Biochemist: The target is an antibiotic biosynthesis monooxygenase from Actinomycetaceae: MTFVNICALSYPQGAEKMIEERFAHRAEMVDTMEGFRAFKLLRPVEGENRYYVVTEWESEEAFNKYMEWRDTRPDPAKQPQNTGMEITLMNFETVEDTEVAGK

The starting binder is a nanobody: QVQLQESGGGLVQAGGSLRLSCAASGRTLSDFSVAWFRQTPGKEREFVAAIGRIGGNTLYADSVKGRLTISRGNAKNTVSLQMNVLKPDDTAVYYCAAWLSNPAFYIYYWGQGTQVTVSS

Predicted complex (target, then binder):
Amino acid sequence: MTFVNICALSYPQGAEKMIEERFAHRAEMVDTMEGFRAFKLLRPVEGENRYYVVTEWESEEAFNKYMEWRDTRPDPAKQPQNTGMEITLMNFETVEDTEVAGK
Amino acid sequence: QVQLQESGGGLVQAGGSLRLSCAASGRTLSDFSVAWFRQTPGKEREFVAAIGRIGGNTLYADSVKGRLTISRGNAKNTVSLQMNVLKPDDTAVYYCAAWLSNPAFYIYYWGQGTQVTVSS
């Protein structure tokens, strides 16, 4: 079982390059956290207008431990003030027995 | 969507105290982690103190530990910075910031700042 957090990122027109460049340089810190498994940045193509930041974790506990650590550690030098961006967080667990292994 | 307003700045003699306040409109500050930063002309903005959304967890810059206290207001949508034993080096514009975070980055909202001047 894998715990999956998705952050849907609303963004102003023209910010696409800045978003993608920022994620190219930022993912490494989360990569070192206990229980972290994977990171993906999804660019919208059709049917959705937001970027999706997808992280996968061994458990919800691992994710919550990381987020509690982050909750008091501001990084203002790396974020533009009043960027026009908003986030929506969504949490999931993978469903066992839906694998496609051996195909 | 959230607007932040600092208050409580002013002129104070060295050794004195001030209490800064940060108030929000649009959304409640309880939805955010909140921090204070300060800036003097010609220098980068310096972290001072932060308080988390849950449990009141706090973090302080080493330069202010033991003198400054960040707290949330109980009945109000505010965060305060109690400043004691003030020094001339504490003179700066103080900014309130509120943020939501995700595993990869932070979304910040900033106030316009309040001036604190500490005279010798």

Where does it sit?

Structural biologist: Numbering each chain sequentially, without an antibody scheme, the binder's CDR3 reaches into a largely hydrophobic pocket lined by target C7, L9, F23, F39 and I87. CDR1 and CDR2 meet the target helix carrying R70 and D71, while framework aromatics cover P74 in the following loop. All structures here are models, and the outcomes are predicted from them rather than measured.

Biochemist: Round 1 puts G52H and R53Y in CDR2 and I107N in CDR3. What happens?

Structural biologist: It ranks lower, with no reliable pose. The mutations remove binder R53's salt bridge to target D71 and put a polar group where I107 lies against target M85 and I87. Either could hurt, and the starting design remains the incumbent.

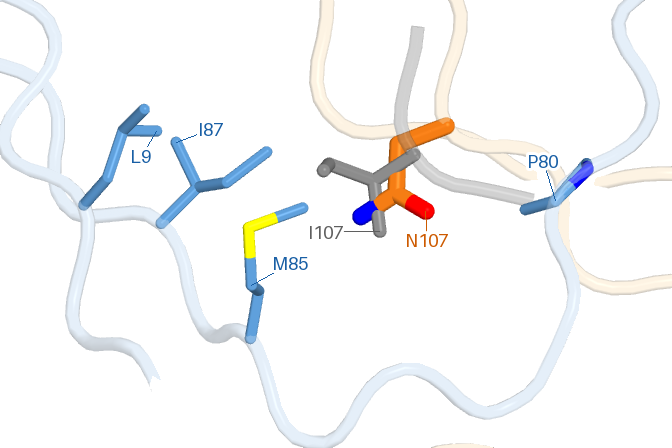
I107N near target M85 and I87, with the old side chain gray, the new one orange and target residues blue. Throughout, dashed lines are the polar contacts of just the one model drawn; the text goes by what most predictions agree on, which may be fewer bonds.

Biochemist: What about S33T and A35I in CDR1, with Y108H in CDR3?

Structural biologist: This ranks lower, and its placement is uncertain. In the incumbent, S33 hydrogen-bonds to target D71, A35 grazes target P74, and Y108 rests on target P74 and D75. Without a trustworthy pose, I can't apportion blame.

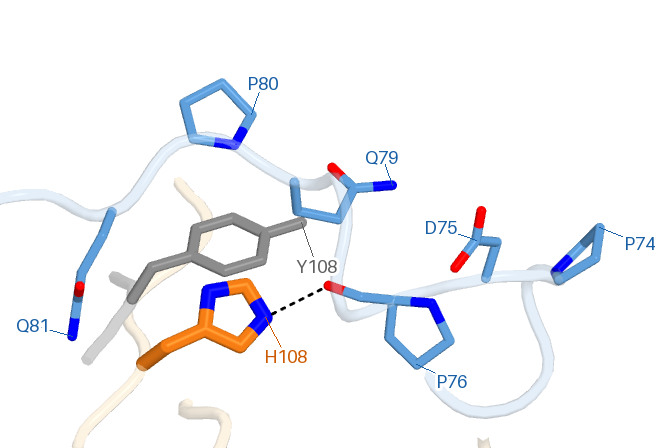
Y108H beside target P74, D75 and P76.

Biochemist: And Y108F alone?

Structural biologist: The modelled interaction gets much stronger, making this the incumbent. Losing the hydroxyl goes with losing a hydrogen bond to the target's D75 backbone, but the ring now lies against target P74, P76 and Q79. That proline-rich loop probably suits a plain nonpolar ring.

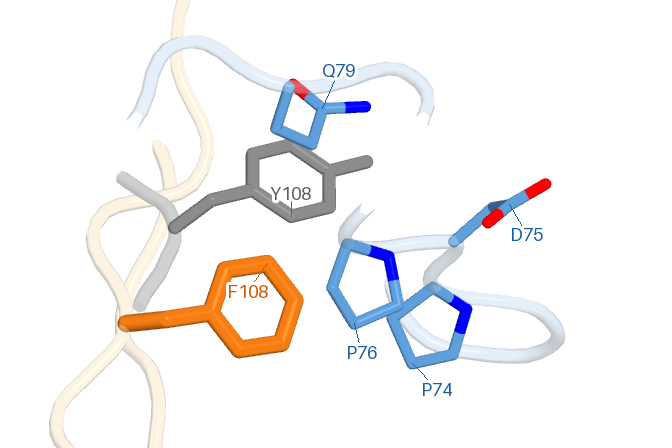
Y108F with target P74, P76 and Q79.

Biochemist: Round 4 adds Y106Q, also in CDR3.

Structural biologist: It ranks higher and is carried forward. Tyrosine bonds to the target's R70 backbone, whereas glutamine bonds to the backbone of target R73 and D75, and its own main chain engages target Q79. A flexible amide that both donates and accepts hydrogen bonds seems well matched to this loop.

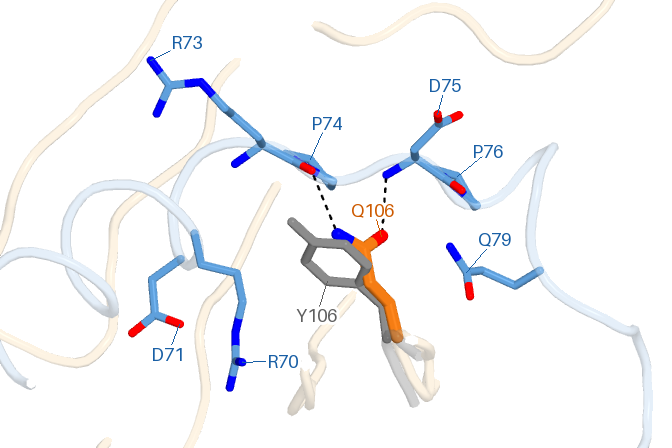
Y106Q among target R70, R73, D75 and Q79.

Biochemist: How do G52D, S101G and F108I fare together?

Structural biologist: They rank far lower, and the pose moves. Binder D52 brings negative charge near target E68, glycine gives up S101's hydrogen bonds to target R70, and I108 keeps only target Q79 of the ring's partners. Each is a plausible cost.

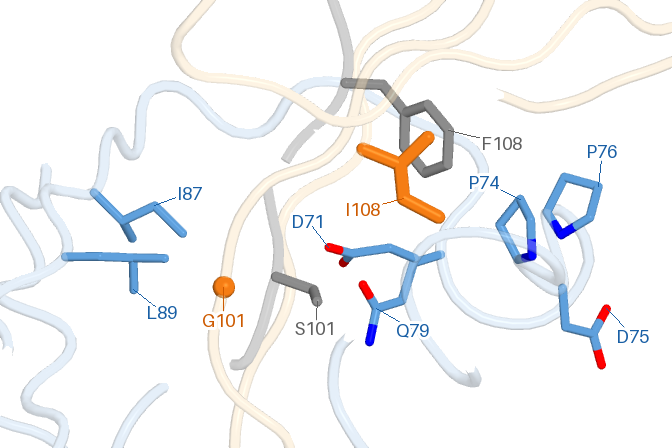
F108I and S101G with target D71, P74, P76 and Q79.

Biochemist: Next come G55R in CDR2, with A104L and F105Y in CDR3.

Structural biologist: The ranking is essentially unchanged, so the incumbent stays. R55 forms a salt bridge with target E68, and L104 reaches target F39 and V53, but Y105 lacks phenylalanine's contacts with target M18 and F23. Gains and losses may cancel.

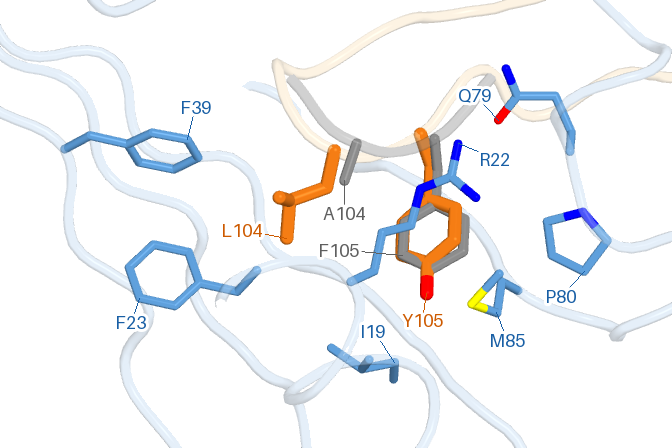
F105Y and A104L near target I19, R22, F23 and F39.

Biochemist: What does lengthening a CDR3 amide with N102Q do?

Structural biologist: The modelled interaction gets weaker. Glutamine keeps target C7, trades F23 for I87 and adds a backbone bond to R70, while binder I54 leaves target N64 and M67. The extra length may shift how the binder sits.

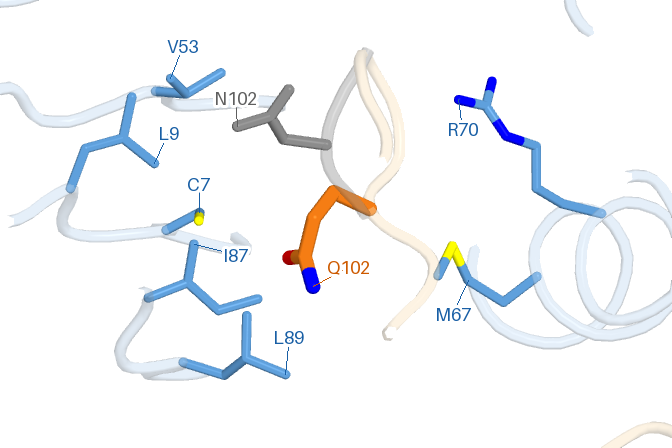
N102Q with target C7, R70 and I87.

Biochemist: And A104L by itself?

Structural biologist: It ranks about level and isn't kept. Leucine extends beyond alanine's reach to target F39 and V53, but binder S33 and R53 each lose a hydrogen bond to target D71. Filling more pocket brings no net gain here.

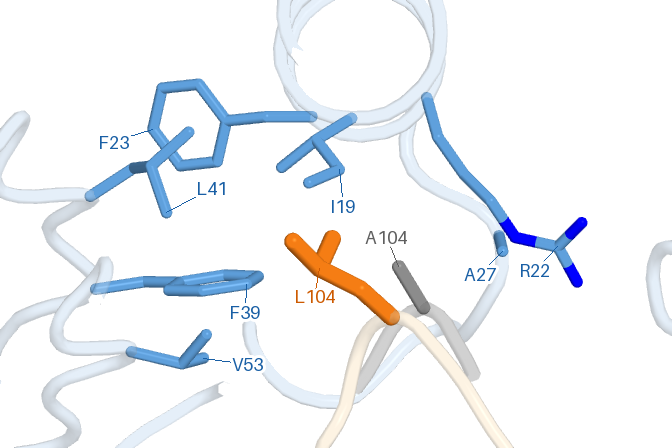
A104L facing target F23, F39 and V53.

Biochemist: Round 9 tries L100D in CDR3.

Structural biologist: That ranks lower. Leucine rests on target I87, while aspartate finds no lasting partner. A short, charged side chain is probably a poor cover for that hydrophobic strand residue.

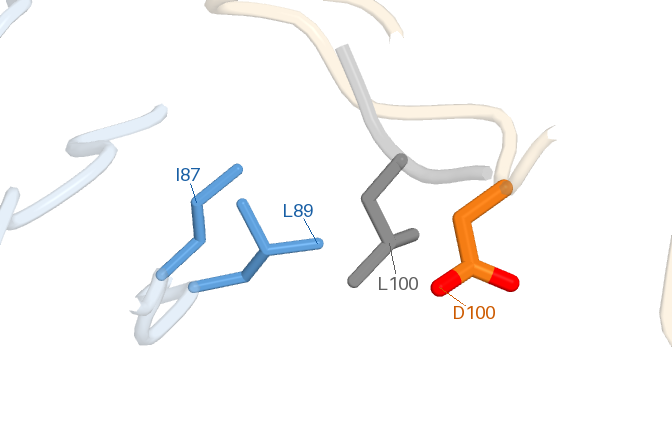
L100D near target I87 and L89.

Biochemist: What about S33G, N57L and S101P, one in each CDR?

Structural biologist: The modelled interaction gets much weaker. G33 loses serine's hydrogen bonds to target D71, and P101 touches that aspartate instead of bonding to target R70. CDR2 position 57 only skims the target either way, so I suspect the lost serines, though neither is isolated.

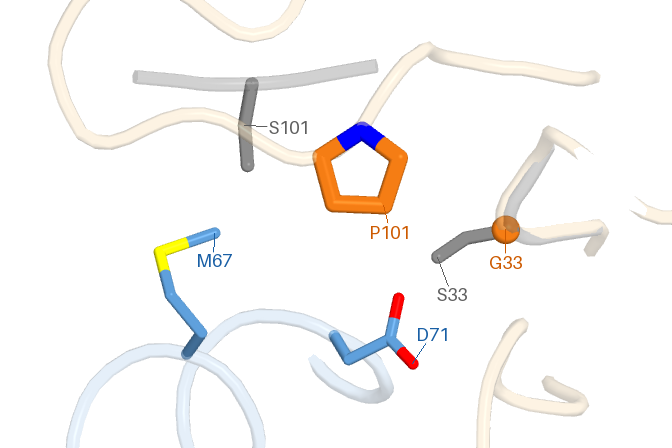
S101P and S33G near target M67 and D71, with the old binder laid onto the new pose.

Biochemist: And the CDR1 charge reversal R27E?

Structural biologist: It ranks far lower. Arginine only brushes target I87, and glutamate has no stable contact. Some packing changes elsewhere, but the contacts don't explain so large a drop.

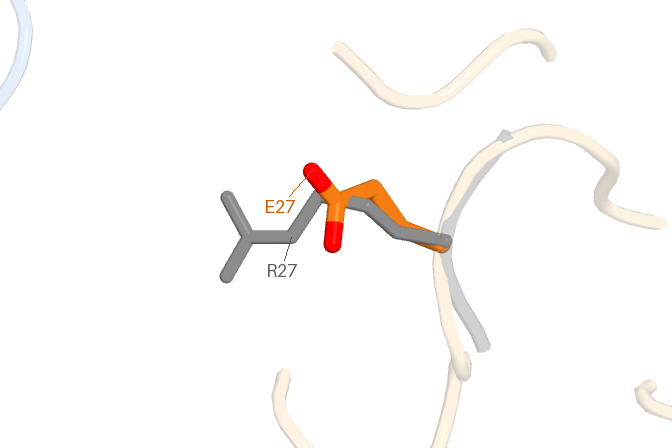
R27E, with the old binder laid onto the new pose and no target residue close enough to draw.

Biochemist: Round 12 combines W99Y, A104L and I107V, all in CDR3.

Structural biologist: The modelled interaction gets stronger, and all three join the incumbent. Y99 keeps tryptophan's contact with target P74 and adds a hydrogen bond to the D71 backbone. L104 meets target F23, R26, F39 and V53, while V107 still covers target M85 and I87. Since A104L alone is neutral, the gain seems to need at least one of its companions.

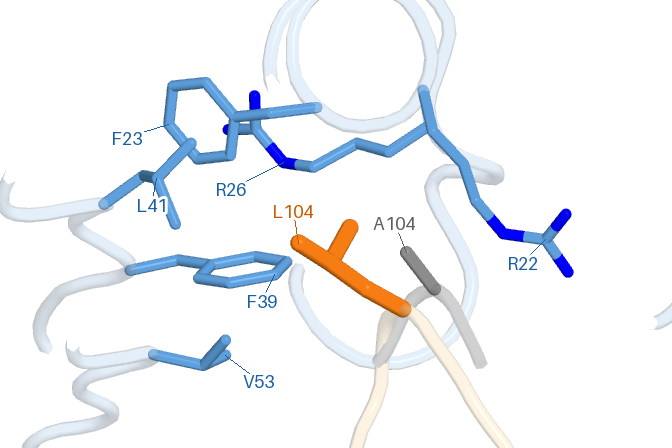
A104L among target F23, R26, F39 and V53.

Biochemist: Then S33R, L59N in CDR2, and N102V?

Structural biologist: Those rank much lower, with a displaced pose. R33 gains a salt bridge to target D75, but N59 loses leucine's packing against target T72 and R73, and V102 loses target V53. Binder F37 and F47 also leave target P74. The new ion pair apparently can't compensate.

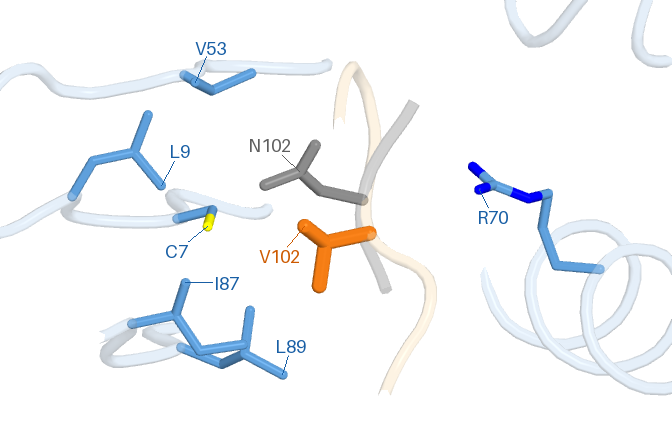
N102V beside target C7, V53 and R70.

Biochemist: What if N102D comes with the reversions Q106Y and F108Y?

Structural biologist: The modelled interaction gets far weaker. D102 keeps asparagine's contacts but puts a charge beside target C7 and V53. Y106 drops the bonds to the target loop, and Y108 touches only target P80. That fits the earlier rounds at 106 and 108, though the aspartate may contribute.

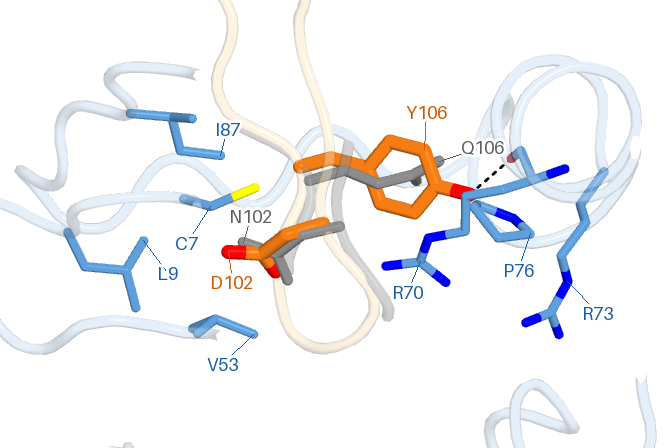
Q106Y and N102D with target C7, V53, R70 and R73.

Biochemist: How does Y99H compare?

Structural biologist: It ranks lower. Histidine still lies against target D71 and P74 but lacks the bond to the D71 backbone, suggesting that tyrosine's longer reach and hydroxyl matter.

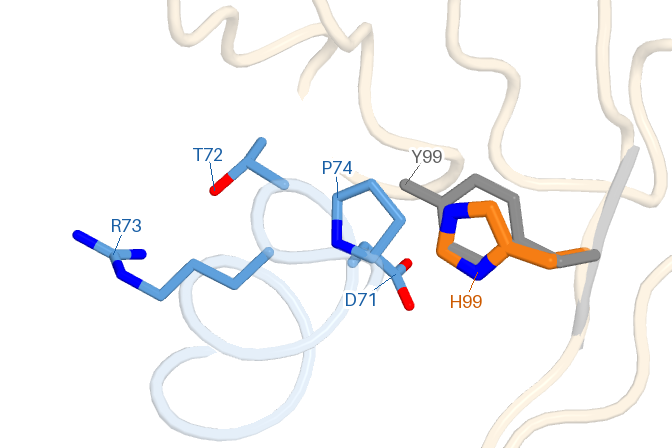
Y99H next to target D71 and P74.

Biochemist: And P103L, in the middle of CDR3?

Structural biologist: The modelled interaction weakens. Both residues contact target V30, F39, T55 and Y66, though neighboring binder L104 loses target R26. The contacts explain little; proline's rigidity may help shape the loop.

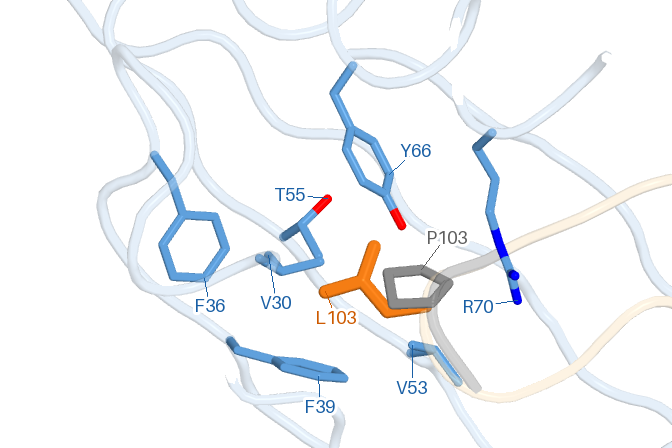
P103L among target V30, F39, T55 and Y66.

Biochemist: What does F105Y do on its own?

Structural biologist: It ranks below the incumbent. Tyrosine keeps target L9, I19, R22 and M85 but loses M18 and P80, and binder Q106 loses its bond to target Q79. The hydroxyl gains no hydrogen bond and is probably unwelcome in this mostly nonpolar spot.

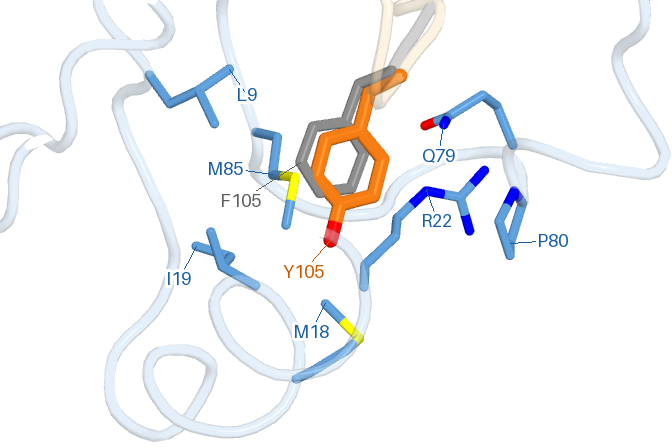
F105Y with target L9, M18, I19, P80 and M85.

Biochemist: Round 18 brings S33R, S101W and L104R.

Structural biologist: That ranks far lower, and no dependable pose emerges. Large side chains replace the serines beside target D71 and R70, while arginine replaces a leucine in a hydrophobic pocket flanked by target R22 and R26. Crowding and charge repulsion are both plausible.

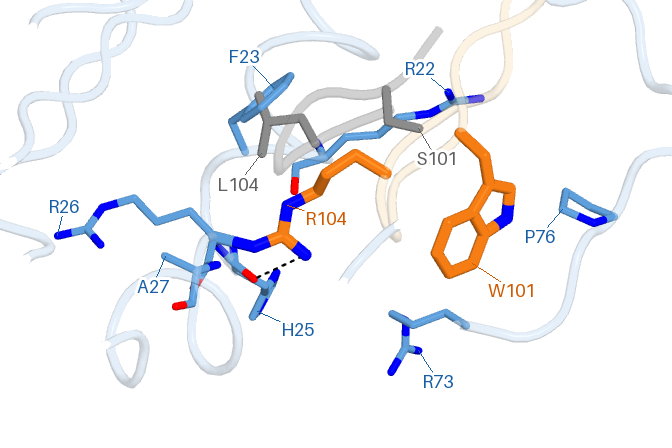
L104R and S101W near target R22, F23, R26 and R73.

Biochemist: What about A50T and R53H in CDR2, with Y99I?

Structural biologist: The modelled interaction gets weaker. T50 keeps alanine's contacts with target T72 and P74, and position 53 is marginal before and after. I99 retains target P74 but loses D71, echoing the bond lost with Y99H, though it can't be blamed alone.

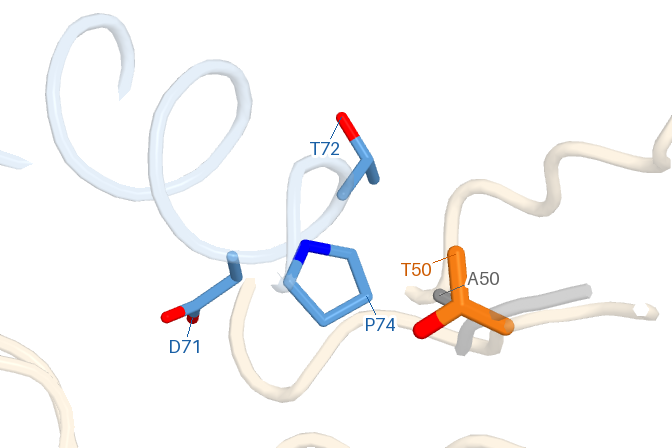
A50T with target D71, T72 and P74.

Biochemist: Which design comes out best overall?

Structural biologist: The one from round 12, carrying W99Y, A104L, Y106Q, I107V and Y108F. It ranks far above the start, and its interface is confidently predicted: QVQLQESGGGLVQAGGSLRLSCAASGRTLSDFSVAWFRQTPGKEREFVAAIGRIGGNTLYADSVKGRLTISRGNAKNTVSLQMNVLKPDDTAVYYCAAYLSNPLFQVFYWGQGTQVTVSS

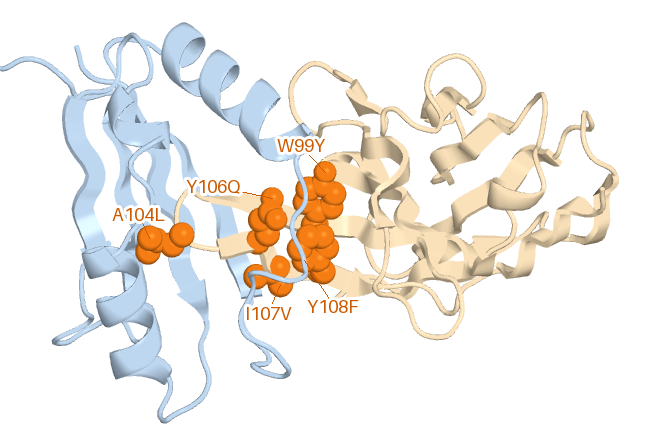
The final complex, with the target pale blue, the binder pale orange and side chains that differ from the start as orange spheres.

Biochemist: So what does this target want from a binder?

Structural biologist: The predictions favor a mostly hydrophobic CDR3 in the pocket: leucine at 100 against target I87, a compact neutral asparagine at 102, proline at 103 and phenylalanine at 105. Alanine or leucine fits at 104, and isoleucine or valine at 107.

For the target loop from R73 to P80, they favor binder Q106 to hydrogen-bond with the backbone and F108 to cover the prolines, supported by framework F37 and F47. Around target R70 and D71, they favor binder Y99 and, more tentatively, small serines at 33 and 101.

They disfavor tyrosine at binder positions 105, 106 and 108, a longer amide at 102, and acidic residues at 27 and 100. Combined mutations also caution against charge within the pocket and bulk beside target D71. An added salt bridge or extra packing is no guarantee of stronger predicted binding when existing contacts are lost along the way.